User: The target is a bacterial phosphoribosylglycinamide formyltransferase: MSEQQIERVRRLCLALPETSEKLSHGEPTFFVVKKVFVMFANNHHDDGRIAVWLPVPPGAQPALIASSPEAYFRPPYVGHRGWVGIELGRISDDDLNYHIQVAWELIAPKRLLARRDNLP

The starting binder is a nanobody: QVQLQESGGGLVQPGSSLRLSCAASGFEDSESISHWVRQAPGKGPEWVSIILAFNGGTNYATSVKGRFSISRDNPSKTLYLQMNSLRPEDSAVYYCARVVRDSDSNDPIPPLTVYRGQGTQVTVSS

Where do they meet?

Reply: Mainly along the target helix bearing Tyr98, Gln101, Val102, Trp104, Glu105 and Leu106. The binder's CDR2 lies against it, while CDR3 also reaches target Pro57, Pro58, Arg81 and Trp83. Numbering is sequential along each chain, with no antibody scheme. All structures and binding changes here are computed rather than measured. Each design is compared with the parent, the best design up to that point.

User: What does p.His35Leu/p.Leu52Tyr do to the binder?

Reply: It gives a predicted loss, so the start remains the parent. Binder His35 originally grazes target Pro57, and binder Leu52 rests against target Gln101, Val102 and Glu105. Tyrosine may be too bulky there, but the variant cannot be placed reliably, leaving the cause uncertain.

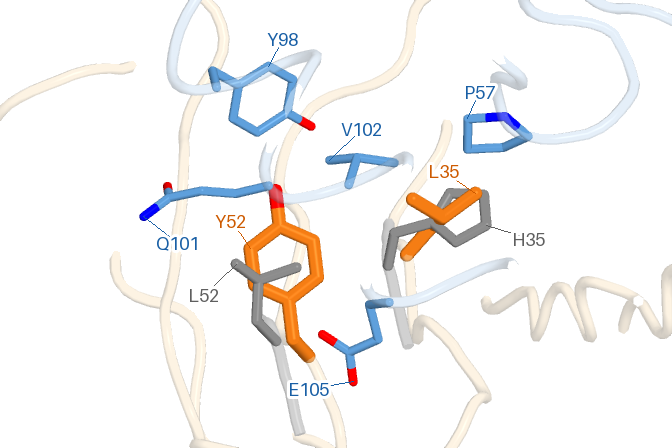
The replacements p.His35Leu/p.Leu52Tyr are laid onto the parent's pose, with old side chains gray, new ones orange, and target residues including Pro57, Val102 and Glu105 blue. Each close-up shows one of several predicted models, with close polar atoms joined by dashes; the description keeps to bonds found in a majority of the models.

User: And p.Phe54His/p.Arg101Ile?

Reply: A large predicted gain makes this the parent. In CDR2, Phe54 touches target Leu16, Pro17 and Trp104. Histidine keeps the tryptophan contact and adds hydrogen bonds to target Gln101 and Glu105, plausibly suiting this partly polar surface. In CDR3, Ile101 gives up arginine's bonds to the target backbone and leans on target Ile107. Neither replacement can be credited alone.

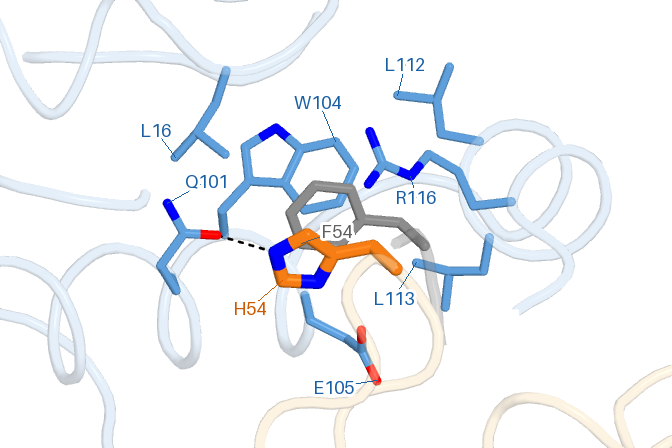
The replacement p.Phe54His is shown with target Gln101, Trp104 and Glu105.

User: How does p.Ala53Glu/p.Ser103Glu fare?

Reply: It is expected to help, and both replacements carry forward. Binder Glu53 retains the backbone hydrogen bond to target Glu105 and reaches target Leu113. Binder Glu103 settles against target Pro109, which serine only brushes, and bonds to the backbone of target Lys110. Longer side chains may bridge these gaps better.

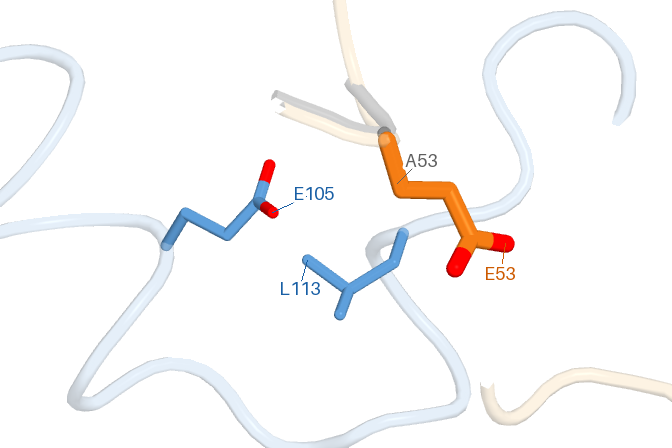
Target Glu105 and Leu113 appear beside p.Ala53Glu.

User: What about p.Ile101Asn/p.Ile109Pro/p.Leu112Tyr?

Reply: The predicted loss is large, and the parent stays. Binder Ile109 contacts target Val36, Met39 and Trp83, with a backbone hydrogen bond to target Arg81. Proline, which has no backbone NH, loses that bond and the first two contacts. Binder Tyr112 trades target Leu106 for Pro58, while binder Asn101 exchanges nonpolar contact with target Ile107 for bonds to the nearby backbone. The pose also shifts, obscuring individual effects.

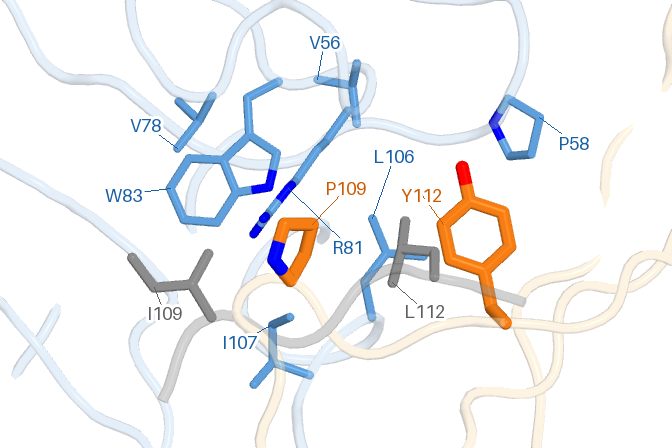
The pair p.Ile109Pro/p.Leu112Tyr is shown among target Pro58, Arg81, Trp83 and Leu106.

User: What happens with p.His54Leu/p.Asn106Asp/p.Leu112Ala?

Reply: Predicted binding is about level, so the parent stands. Binder Leu54 loses histidine's side-chain hydrogen bonds but still covers target Gln101 and Trp104. Binder Ala112 lets go of target Leu106, and binder position 106 still only skims target Lys35. New contacts, including a backbone bond from binder Pro110 to target Arg81, may compensate.

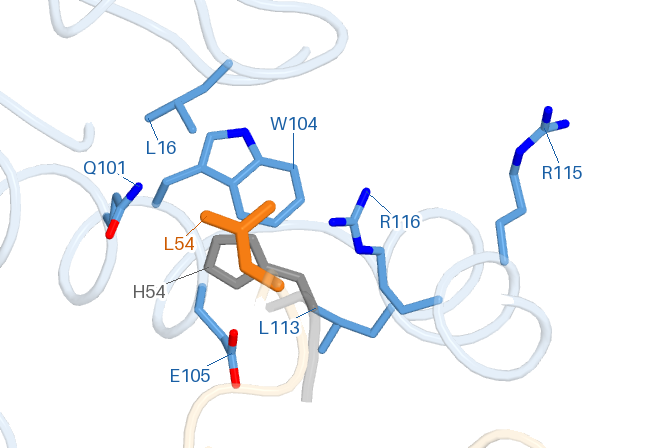
Target Gln101, Trp104 and Glu105 are drawn around p.His54Leu.

User: And p.His35Glu/p.Asn55Asp?

Reply: This pair is expected to hurt badly and is dropped. Binder Glu35 has less contact with target Pro57 than histidine does, and binder Asp55 loses asparagine's hydrogen bond to target Gln101, as does neighbouring binder His54. Both new carboxylates may pay for shedding water without finding a positive partner.

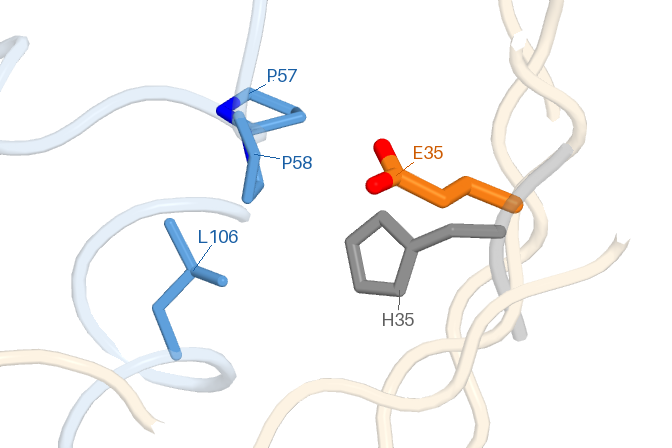
The replacement p.His35Glu appears with target Pro57, Pro58 and Leu106.

User: How about p.Asn106Asp/p.Pro108Leu?

Reply: Little change is predicted, and the parent is kept. Binder position 106 remains at the fringe of target Lys35. Binder position 108 bonds to target Val36 backbone to backbone with either proline or leucine, which probably explains the tolerance.

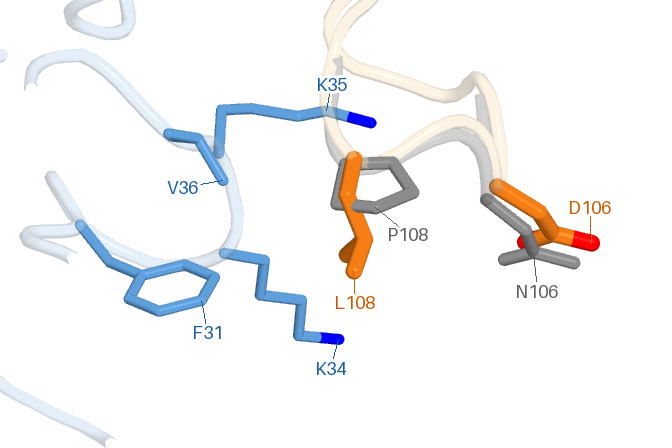
The pair p.Asn106Asp/p.Pro108Leu is drawn near target Lys34, Lys35 and Val36.

User: What does p.Ser30Asp/p.Ser32Arg/p.Ile101Arg do?

Reply: It brings a predicted gain and becomes the parent. In CDR1, Ser32 has no lasting contact, whereas Arg32 bonds to the backbone of target Glu105 and Ala108 and lies along target Leu106 and Leu113. Arginine offers both a long nonpolar stem and a tip that donates hydrogen bonds. Binder Asp30 sits closer against the positive target Lys110, and the restored binder Arg101 adds a bond to the backbone of target Ile107. The pose shifts, with the binder backbone bonding to target Lys110 at position 28 and to target Arg115 at 29 and 31. The three contributions cannot be separated.

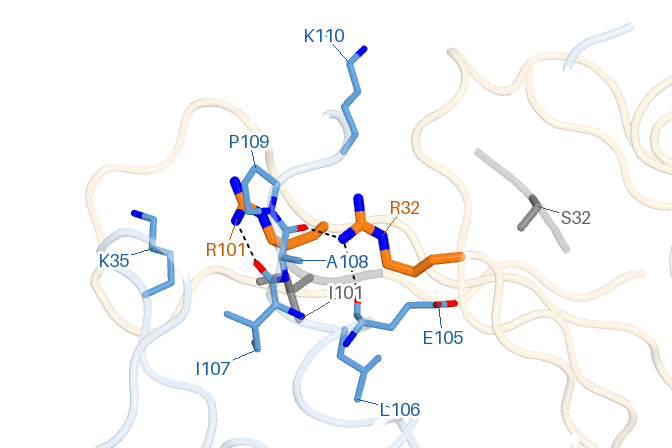
With the old binder laid onto the new pose, p.Ser32Arg/p.Ile101Arg appears beside target Glu105, Leu106, Ile107 and Ala108.

User: And p.Glu28Thr/p.Glu53Ile/p.Arg101Leu?

Reply: A predicted loss leaves the parent in place. Binder Thr28 loses the backbone bond to target Lys110, and binder Ile53 cannot form glutamate's salt bridge with target Arg115. Binder Leu101 still touches target Ile107, but without arginine's hydrogen bond. Extra nonpolar contacts from binder Ile109 apparently do not make up the difference.

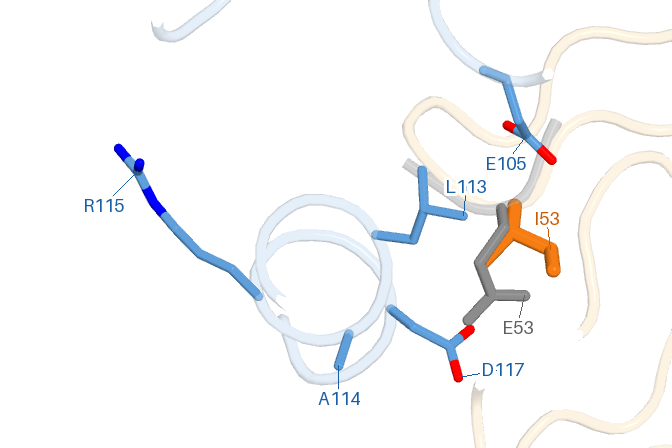
Target Glu105, Leu113 and Arg115 are shown around p.Glu53Ile.

User: What comes of p.Ile33Val/p.Glu53Arg?

Reply: The prediction is essentially unchanged, and so the parent stays. The smaller binder Val33 keeps target Glu105 and Leu106 but no longer reaches Pro57 or Val102. Binder Arg53 loses the salt bridge to target Arg115 while gaining contact with target Leu113 and a backbone bond to target Arg116. CDR1 also releases target Arg115, so those links seem dispensable here.

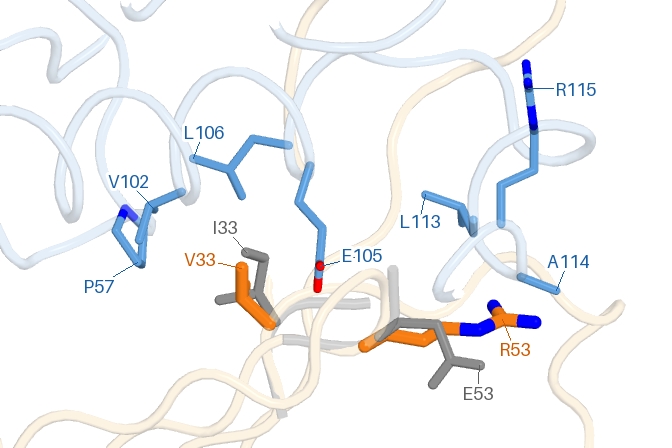
The pair p.Ile33Val/p.Glu53Arg appears with target Pro57, Val102, Glu105 and Arg115.

User: How does p.Ile33Leu/p.His35Phe/p.Pro108Trp compare?

Reply: It is expected to hurt and is not kept. Binder Leu33 preserves most of isoleucine's contacts, while binder Phe35 and Trp108 increase contact with target Pro57 and Val36, respectively. Those local changes do not explain the result, though CDR1's lost contacts with target Lys110 and Arg115 may contribute.

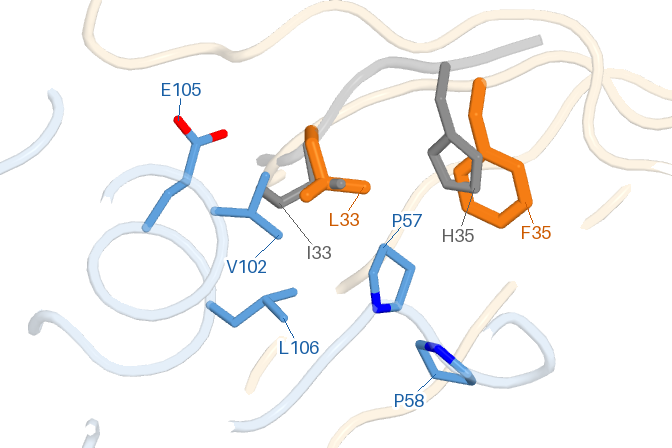
Target Pro57, Val102 and Leu106 are drawn with p.Ile33Leu/p.His35Phe.

User: What about p.Glu103Trp/p.Val114Trp?

Reply: The parent holds, as this is a large predicted loss. Binder Trp103 spreads toward target Val33 and Lys35 but forfeits glutamate's bond to the backbone of target Lys110. Binder Trp114 meets only target Pro58, as valine already does. The large rings may fit poorly, and removing an acid near target lysines may add to the cost.

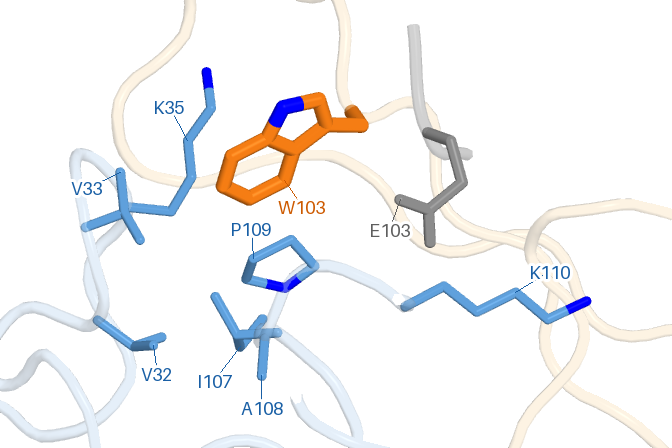
The replacement p.Glu103Trp is shown among target Val33, Lys35, Pro109 and Lys110.

User: And p.Glu53Ile/p.Glu103Tyr?

Reply: This is expected to hurt, so neither carries forward. Binder Tyr103 keeps glutamate's contacts with target Pro109 and Lys110, though not its charge. Binder positions 53 and 31 both lose their salt bridges to target Arg115. Since arginine at binder position 53 appears tolerated, that exposed spot may favor polarity more than a particular charge.

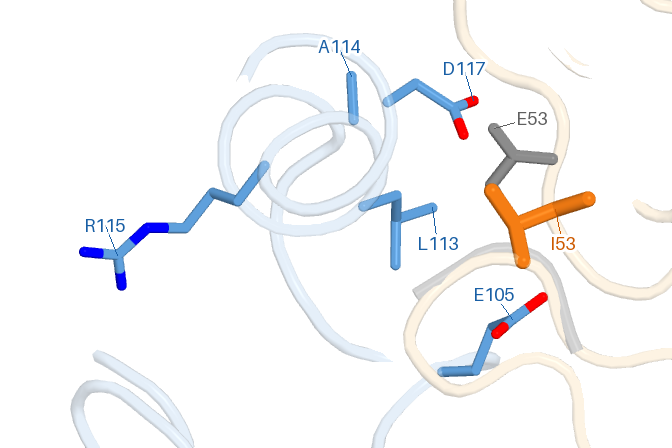
The replacement p.Glu53Ile appears beside target Glu105 and Arg115.

User: What does p.Arg101Met/p.Pro108Leu give?

Reply: A predicted loss, and the parent is retained. Binder Met101 stays against target Ile107 but cannot donate arginine's hydrogen bond. Binder Leu108 keeps its backbone bond to target Val36 and appears in an earlier neutral design, so suspicion falls on methionine. Any preference for arginine probably depends on the pose, since isoleucine replaces it in an earlier predicted gain.

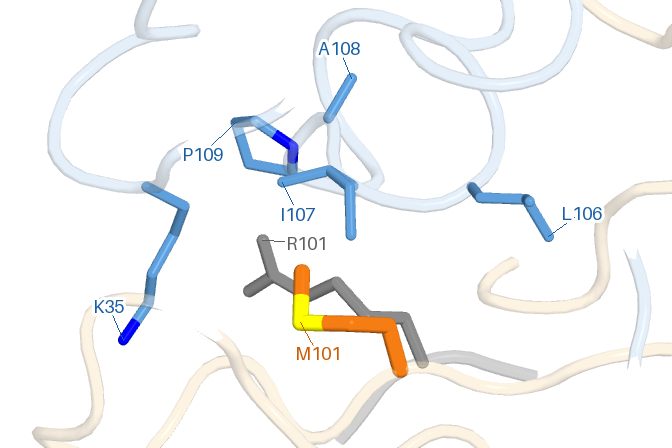
Target Leu106, Ile107 and Ala108 are shown near p.Arg101Met.

User: How about p.Glu31Trp/p.Leu112Phe?

Reply: It is expected to hurt greatly and is set aside. Binder Glu31 holds target Arg115 through a salt bridge and a backbone bond, whereas tryptophan merely brushes target Glu105. Binder Phe112 extends beyond target Leu106 to Pro55 and Ile107. The cause could be lost charge pairing, crowding by the phenyl ring, or both.

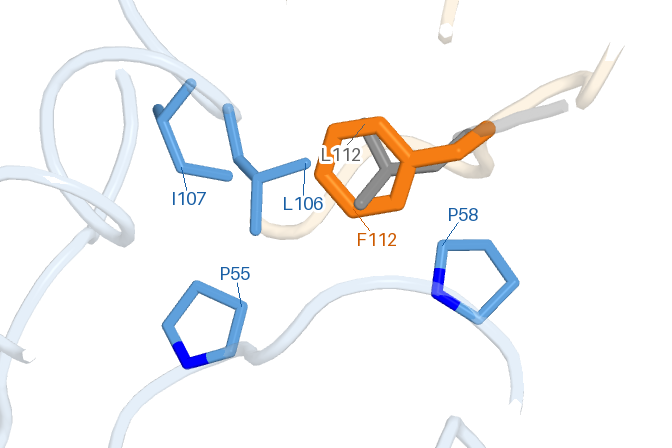
The replacement p.Leu112Phe is drawn with target Pro55, Leu106 and Ile107.

User: And p.Asp29Tyr/p.Glu53Leu/p.Val114Trp?

Reply: With a large predicted loss, it does not displace the parent. Binder Tyr29 loses the backbone bond to target Arg115, and binder Leu53 loses the salt bridge to that residue. Binder Trp114 reaches beyond target Pro58 to Pro57 and Leu106, but CDR1 loses contacts with target Lys110. Added nonpolar bulk seems a poor trade for these polar links.

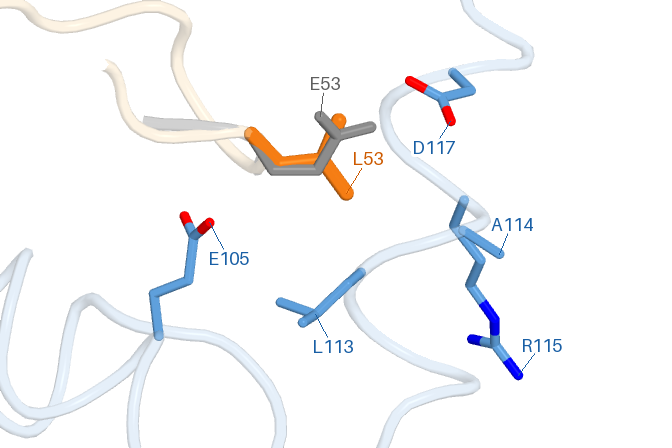
Target Glu105, Leu113 and Arg115 appear around p.Glu53Leu.

User: Which design ranks best overall?

Reply: The one carrying p.Ser30Asp/p.Ser32Arg/p.Ala53Glu/p.Phe54His/p.Ser103Glu, with binder position 101 back at its starting arginine. It shows a large predicted gain over the start, and its interface is modelled with confidence.

Its sequence is: QVQLQESGGGLVQPGSSLRLSCAASGFEDDERISHWVRQAPGKGPEWVSIILEHNGGTNYATSVKGRFSISRDNPSKTLYLQMNSLRPEDSAVYYCARVVRDEDSNDPIPPLTVYRGQGTQVTVSS

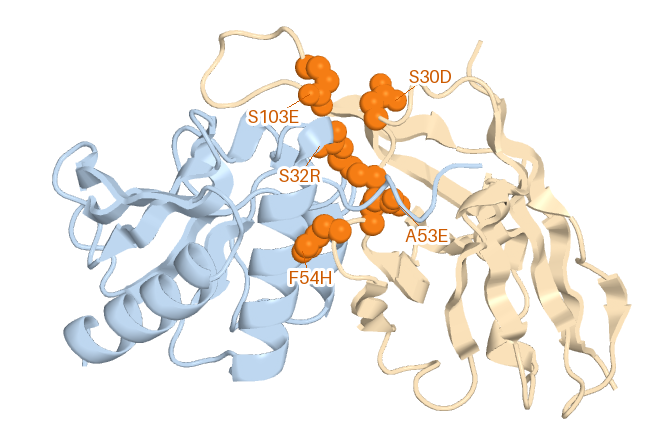
The whole final complex shows the target in pale blue, the binder in pale orange, and side chains that differ from the start as orange spheres.

User: What does this target want from a binder?

Reply: The predictions favor moderately sized aliphatic side chains at the core: binder Ile33, Leu52 and Leu112 along the target helix, binder Val99 and Val114 at target Pro58, and binder Ile109 at target Trp83.

Around that core they favor polar side chains. Binder Arg32 and Arg101 reach the target backbone near the helix end, binder His54 and Asn55 bond to target Gln101, and acids at binder positions 30, 31, 53 and 103 face target Lys110 and Arg115. Some latitude appears for binder Val33, Arg53, Leu54, Asp106, Leu108 and Ala112.

They disfavor aromatic rings at binder positions 29, 31, 52, 103, 112 and 114, bulky nonpolar residues at 53, aspartate at 55, proline at 109, and leucine, glutamate or phenylalanine at 35. Because every design combines replacements, each of these preferences remains an inference.